The binder covers a surface of the eumetazoan cyclin-dependent kinases regulatory subunit that consists mostly of loops. A charged helical patch and a few strand residues complete the site, where valines and prolines offer nonpolar contact and an extended loop offers backbone hydrogen bonds. The binder itself is a nanobody (VHH).

Target sequence: MGERGIYYSDKYYDDVYEYRHVHLPKELVSRVPKHRLMTEREWRALGIQQSVGWVHYMIHEPEPHVILFRRPRTDVPPTENVHSEPKSQHA

Starting nanobody sequence: EVQLVESGGGLVQPGRSLTLSCAASGSISSTDLLGWYRQAPGKQRELVAAITGEFTDYADSVKGRFTISRDNAKNSIYLQMNSLRPEDTALYYCARIQLEGDVEYYWGQGTQVTVSS

All structures and outcomes here are computed predictions, untested by experiment. Residues are numbered sequentially along each chain, not by an antibody scheme.

At the start, the nanobody's CDR2 loop meets target Val52 and the helical residues Glu40, Arg41 and Arg44. CDR3 and the adjoining framework cover target Pro72 and much of the stretch from Pro78 to Glu85. Each round makes one change to the working design, the best nanobody so far.

## Round 1: p.Ala50Leu

In essence, p.Ala50Leu pushes predicted binding downward, and it is discarded. This CDR2 alanine only grazes target Val52, whereas leucine rests against both Val52 and Thr74. Some contacts appear elsewhere, but binder Phe55 loses target Arg41, and binder Leu99 loses target Gly53 and Val55. The added bulk may shift the interface at their expense.

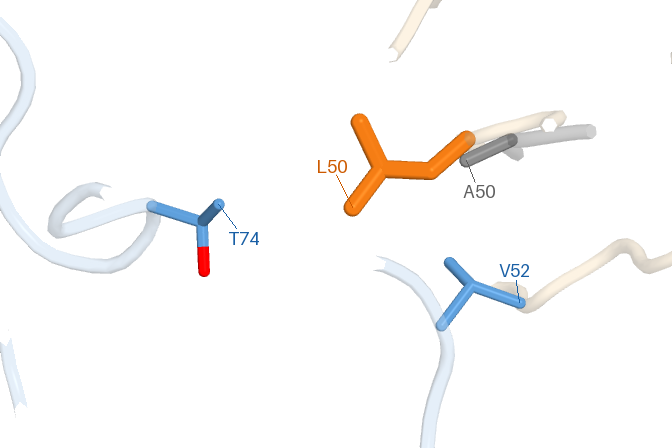
The p.Ala50Leu change, with the old side chain gray, the new one orange, and target Val52 and Thr74 blue. These views use one predicted model apiece and draw its polar contacts as dashes; the text goes by what most predictions agree on, which may be fewer bonds.

## Round 2: p.Thr52Lys

The model indicates that p.Thr52Lys greatly weakens the interface, so threonine stays. In CDR2, binder Thr52 hydrogen-bonds to target Glu40 and lies against target Val52; with lysine, no reliable bound arrangement emerges. Although its charge complements glutamate, lysine is probably too long for this spot.

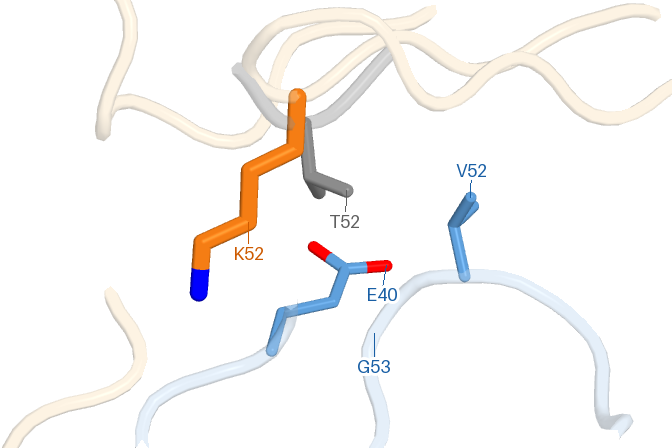
The p.Thr52Lys variant laid onto the earlier pose, with target Glu40, Val52 and Gly53.

## Round 3: p.Ala50Ile

The expectation is that p.Ala50Ile weakens binding severely, and it is dropped. Where alanine lightly brushes target Val52, isoleucine leaves the nanobody without a dependable placement. Together with the leucine result, this suggests little room for bulk here.

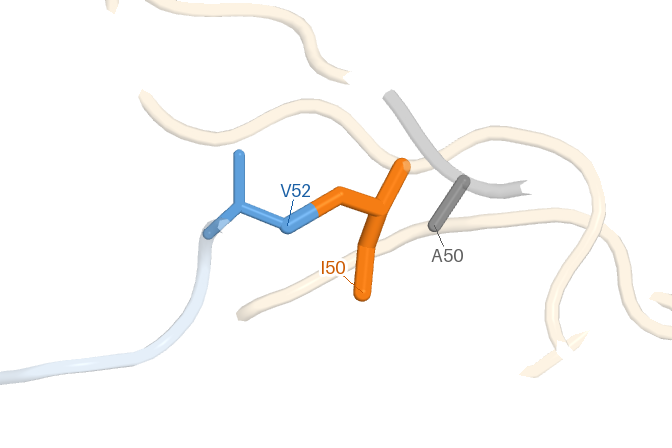
The p.Ala50Ile change beside target Val52.

## Round 4: p.Asp102Ser

On balance, p.Asp102Ser moves predicted binding in neither direction, and aspartate is retained. This CDR3 residue lies against target Ser84 and Glu85, while serine makes no consistent contact. Those interactions therefore seem to contribute little.

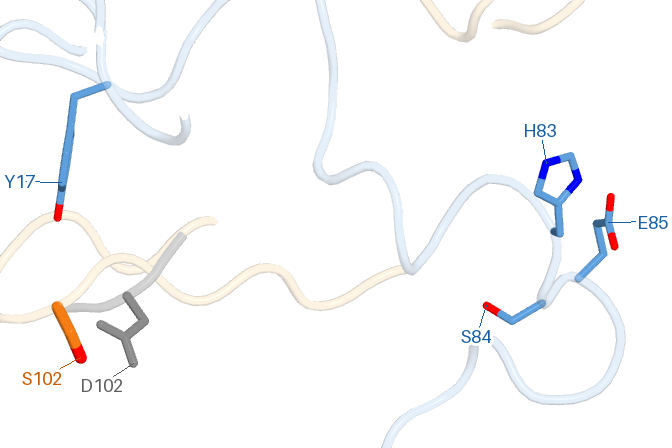
The p.Asp102Ser change with target Tyr17, His83, Ser84 and Glu85.

## Round 5: p.Val103Leu

According to the model, p.Val103Leu strengthens the interface, and it enters the working design. Leucine keeps this CDR3 position in contact with target Val16, Tyr17 and Pro72, although the backbone hydrogen bond to target Ser84 disappears. The longer side chain may fill the hydrophobic patch better, but the contacts alone do not explain the gain.

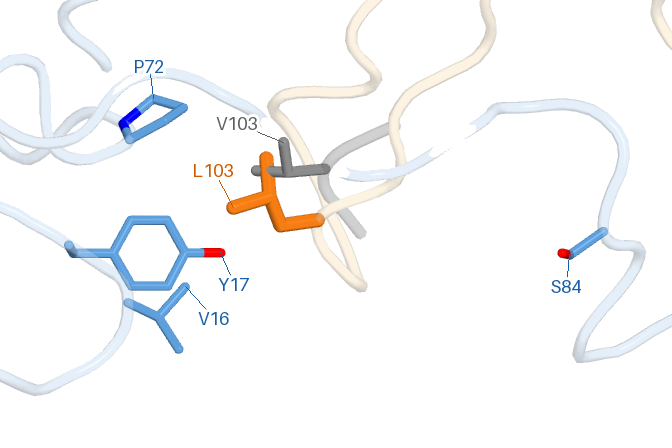
The p.Val103Leu change with target Val16, Tyr17, Pro72 and Ser84.

## Round 6: p.Leu99Gly

The prediction is that p.Leu99Gly weakens binding sharply, so it is rejected. In CDR3, Leu99 covers target Gly53, Val55 and Pro72, and the glycine variant cannot be placed with confidence. Removing the side chain presumably sacrifices nonpolar packing and may also loosen the loop.

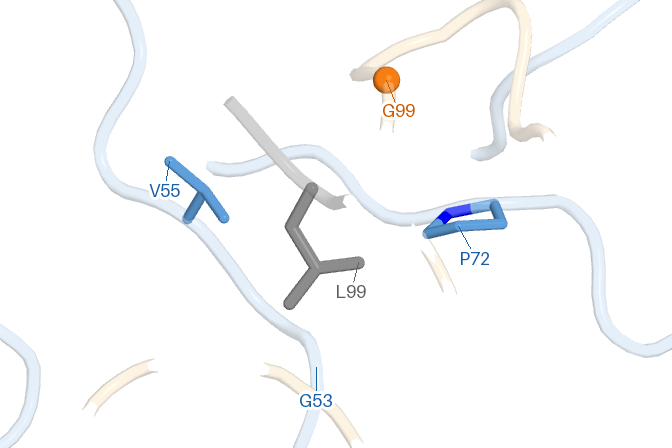
The p.Leu99Gly variant superimposed on the earlier pose, with target Gly53, Val55 and Pro72.

## Round 7: p.Leu99Trp

Put simply, p.Leu99Trp drives predicted binding far downward, and leucine remains. Its fit against target Gly53, Val55 and Pro72 gives way to an uncertain complex. Hydrophobic character appears insufficient, perhaps because the rigid indole is too large for the space.

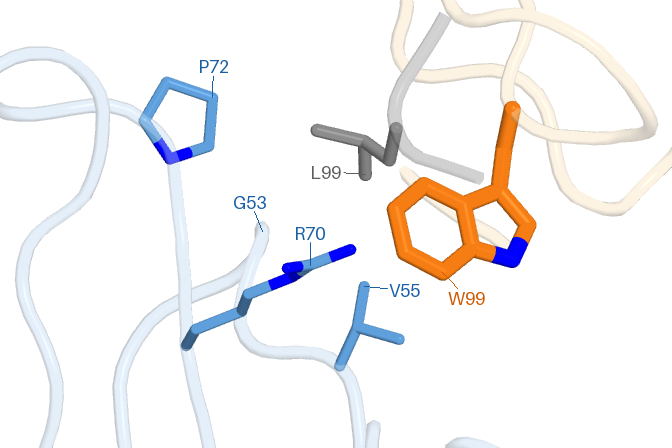
The p.Leu99Trp variant laid onto the earlier pose, with target Gly53, Val55, Arg70 and Pro72.

## Round 8: p.Gly101Tyr

The modelled interface is much weaker with p.Gly101Tyr, which is set aside. Binder Gly101 in CDR3 only skims target Tyr17 and Arg70, yet tyrosine leaves no convincing binding mode. Such faint contacts hardly explain the loss; the loop may need a backbone shape that glycine adopts more easily.

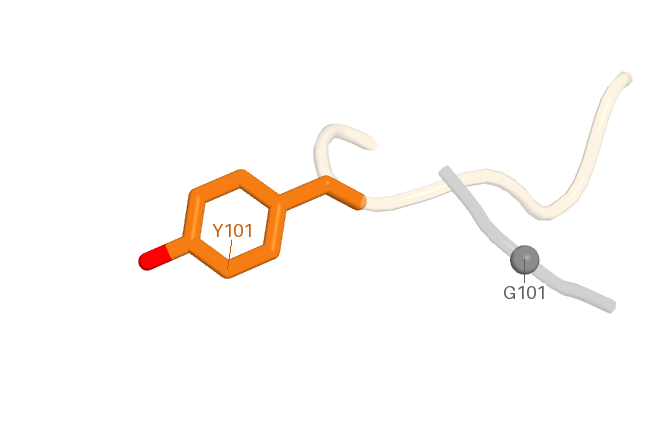
The p.Gly101Tyr variant laid onto the earlier pose, with no target residue close enough to draw.

## Round 9: p.Thr52Ser

The change p.Thr52Ser is expected to weaken binding greatly and is not kept. Serine retains a hydroxyl that could bond to target Glu40, but the complex is no longer reliably defined. Threonine's methyl group may matter for meeting target Val52 or for orienting that hydroxyl. A need for a compact, branched residue would also fit the lysine result.

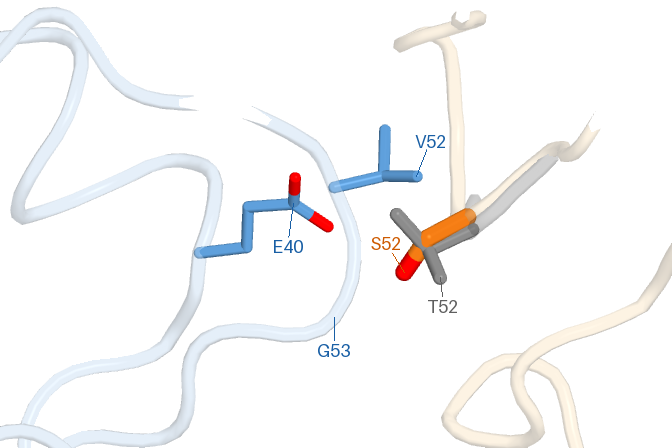
The p.Thr52Ser variant superimposed on the earlier pose, with target Glu40, Val52 and Gly53.

## Round 10: p.Leu99Phe

In short, p.Leu99Phe sends predicted binding steeply downward, and it is discarded. No trustworthy arrangement replaces leucine's contacts with target Gly53, Val55 and Pro72. A flat ring seems to suit this patch less well than a branched aliphatic side chain.

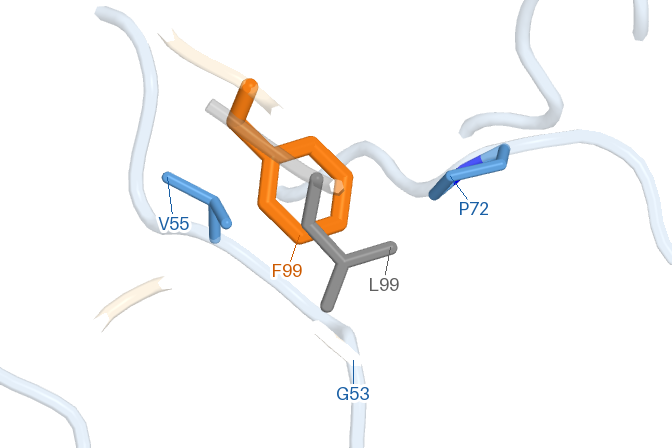
The p.Leu99Phe change with target Gly53, Val55 and Pro72.

## Round 11: p.Tyr105Trp

The model finds that p.Tyr105Trp strengthens the interface, and it joins Leu103 in the working design. Tyrosine at this CDR3 position touches target Pro72, Pro78 and Val82. Tryptophan keeps these, adds target Pro77 and restores a backbone hydrogen bond with Val82 seen in the starting design. Aromatic faces pair well with proline rings, so the broader indole plausibly accounts for the gain, even though binder Thr52 loses its packing against target Val52.

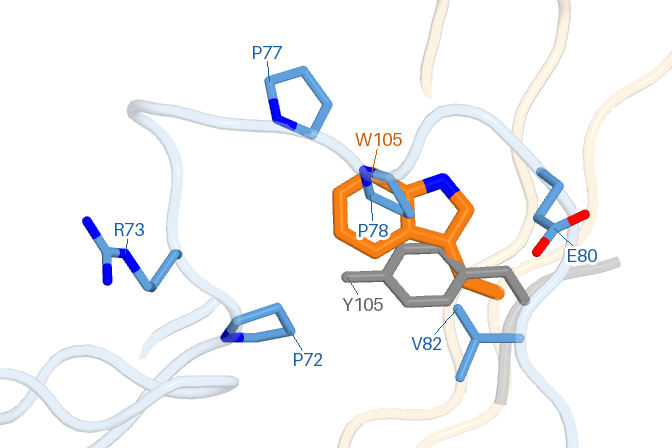
The p.Tyr105Trp change with target Pro72, Pro77, Pro78, Val82 and nearby residues.

## Round 12: p.Leu99Phe alongside Trp105

The expectation is that p.Leu99Phe, now tried alongside binder Trp105, weakens binding, and leucine again stays. The penalty is smaller this time: phenylalanine keeps the contacts with target Gly53, Val55 and Pro72 and adds Arg71, while binder Leu33 reaches target Gly53. Wider contact evidently need not mean a better fit.

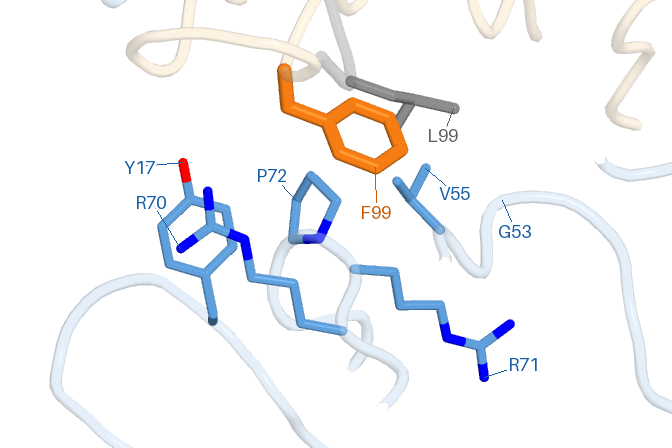
The p.Leu99Phe change with target Tyr17, Gly53, Val55, Arg70, Arg71 and Pro72.

## Round 13: p.Thr56Ala

Essentially, p.Thr56Ala leaves predicted binding where it is, and it is not adopted. Both residues make only glancing contact from CDR2 to target Val52, so threonine's hydroxyl appears dispensable. Binder Leu33 gains contact with target Gly53, without evident benefit.

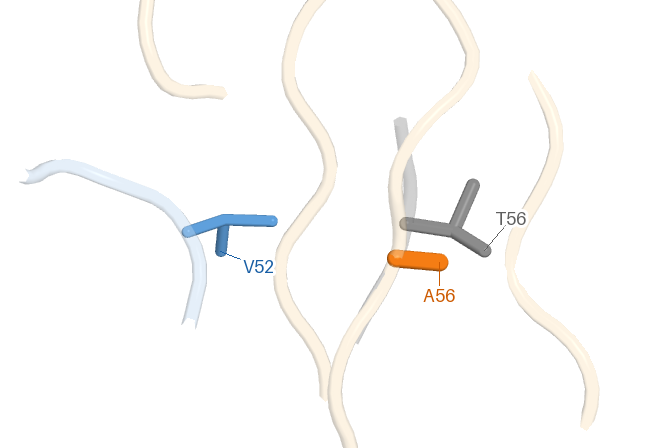
The p.Thr56Ala change beside target Val52.

## Round 14: p.Phe55Tyr

In the model, p.Phe55Tyr leaves the interface about as strong as before, so phenylalanine is retained. Either ring at this CDR2 position lies against target Glu40, Arg41 and Arg44. The shared aromatic surface probably does the work, with the added hydroxyl offering little.

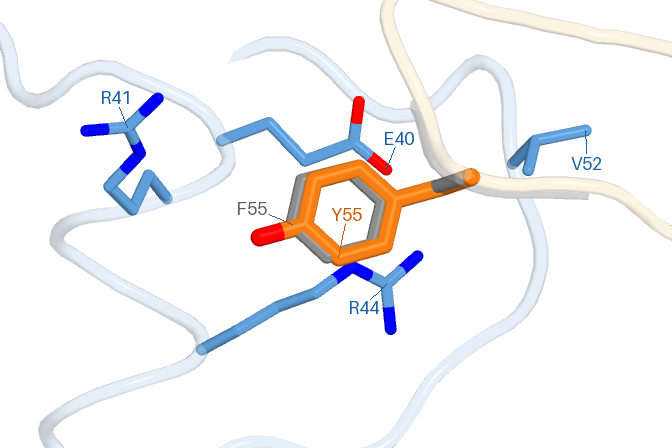
The p.Phe55Tyr change with target Glu40, Arg41, Arg44 and Val52.

## Round 15: p.Glu104Val

The prediction is that p.Glu104Val leaves binding roughly unchanged, and glutamate stays. Its contact from CDR3 to target His83 is lost, and valine finds no lasting partner. This side chain seems to bear little of the load.

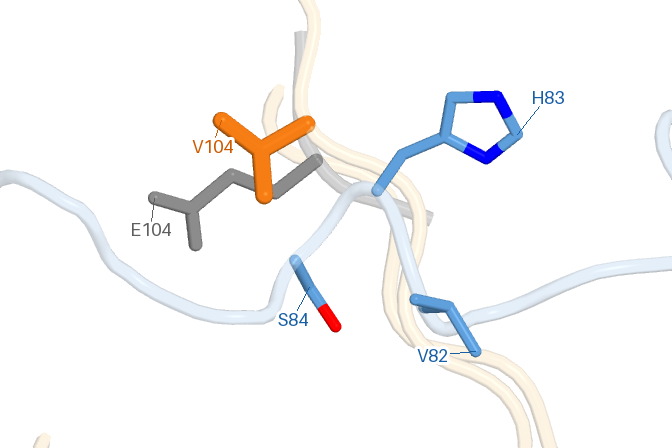
The p.Glu104Val change with target Val82, His83 and Ser84.

## Round 16: p.Thr56Leu

Overall, p.Thr56Leu pushes predicted binding upward, and it is carried forward. Leucine, like threonine, scarcely reaches target Val52, but binder Thr52 regains its packing against that valine. The benefit may be indirect, with leucine settling CDR2 in a way that alanine does not.

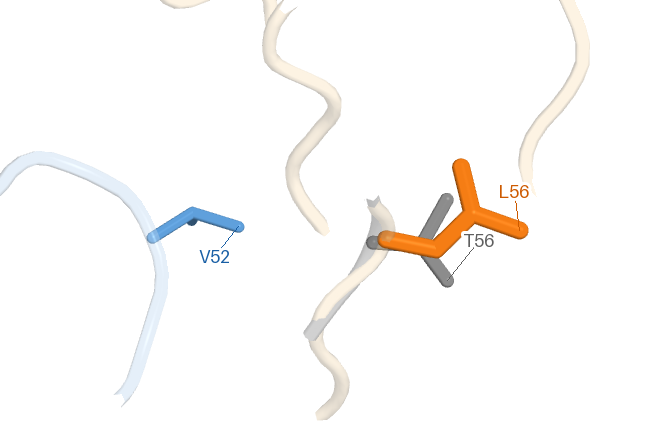
The p.Thr56Leu change beside target Val52.

## Round 17: p.Glu100Ile

The model suggests that p.Glu100Ile leaves the strength of the interface much the same, and it is not taken up. Isoleucine turns a marginal CDR3 contact with target Val55 into real packing. The nonpolar pairing is chemically reasonable but apparently adds too little to matter.

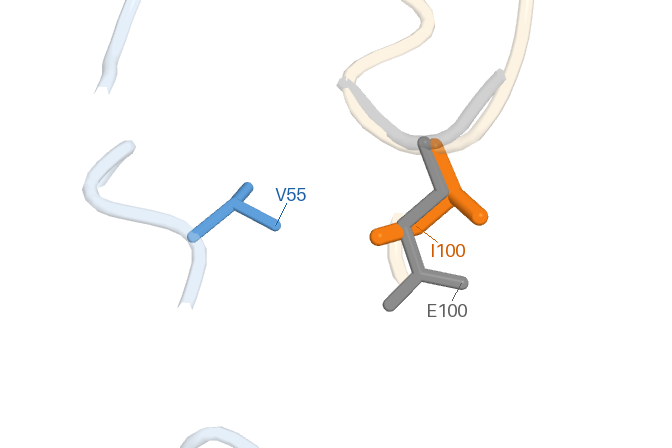
The p.Glu100Ile change beside target Val55.

## The resulting design and the target's preferences

The best design combines p.Val103Leu, p.Tyr105Trp and p.Thr56Leu. Its predicted binding is far better than that of the starting nanobody, although the interface is modelled with only moderate confidence.

Final nanobody sequence: EVQLVESGGGLVQPGRSLTLSCAASGSISSTDLLGWYRQAPGKQRELVAAITGEFLDYADSVKGRFTISRDNAKNSIYLQMNSLRPEDTALYYCARIQLEGDLEWYWGQGTQVTVSS

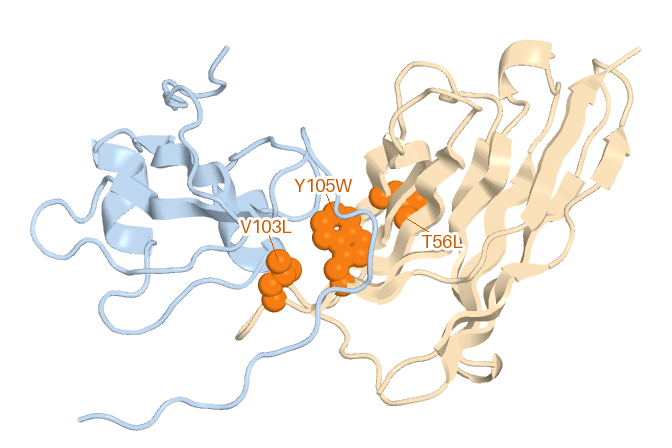
The whole final complex, with the target pale blue, the binder pale orange and the side chains that differ from the start as orange spheres.

The predictions favor a CDR3 that fits nonpolar side chains around target Pro72. Binder position 99 does best with leucine, and position 103 prefers leucine to valine, contacting target Pro72 and Val82 in the final complex. Position 105 prefers tryptophan, which extends across target Pro77 and Pro78. Hydrogen bonds involving the backbone, from binder Trp105 and framework Trp107, accompany this packing along the target loop.

In CDR2, the predictions favor a small alanine at position 50, threonine at 52 facing target Glu40, and leucine at 56. Either phenylalanine or tyrosine serves at binder position 55, next to the untested salt bridge between binder Glu54 and target Arg41. Binder positions 100, 102 and 104 tolerate the substitutions tried but gain nothing from them. The changes predicted to hurt are added bulk at binder positions 50 and 101, lysine or serine at 52, and glycine or an aromatic ring at 99.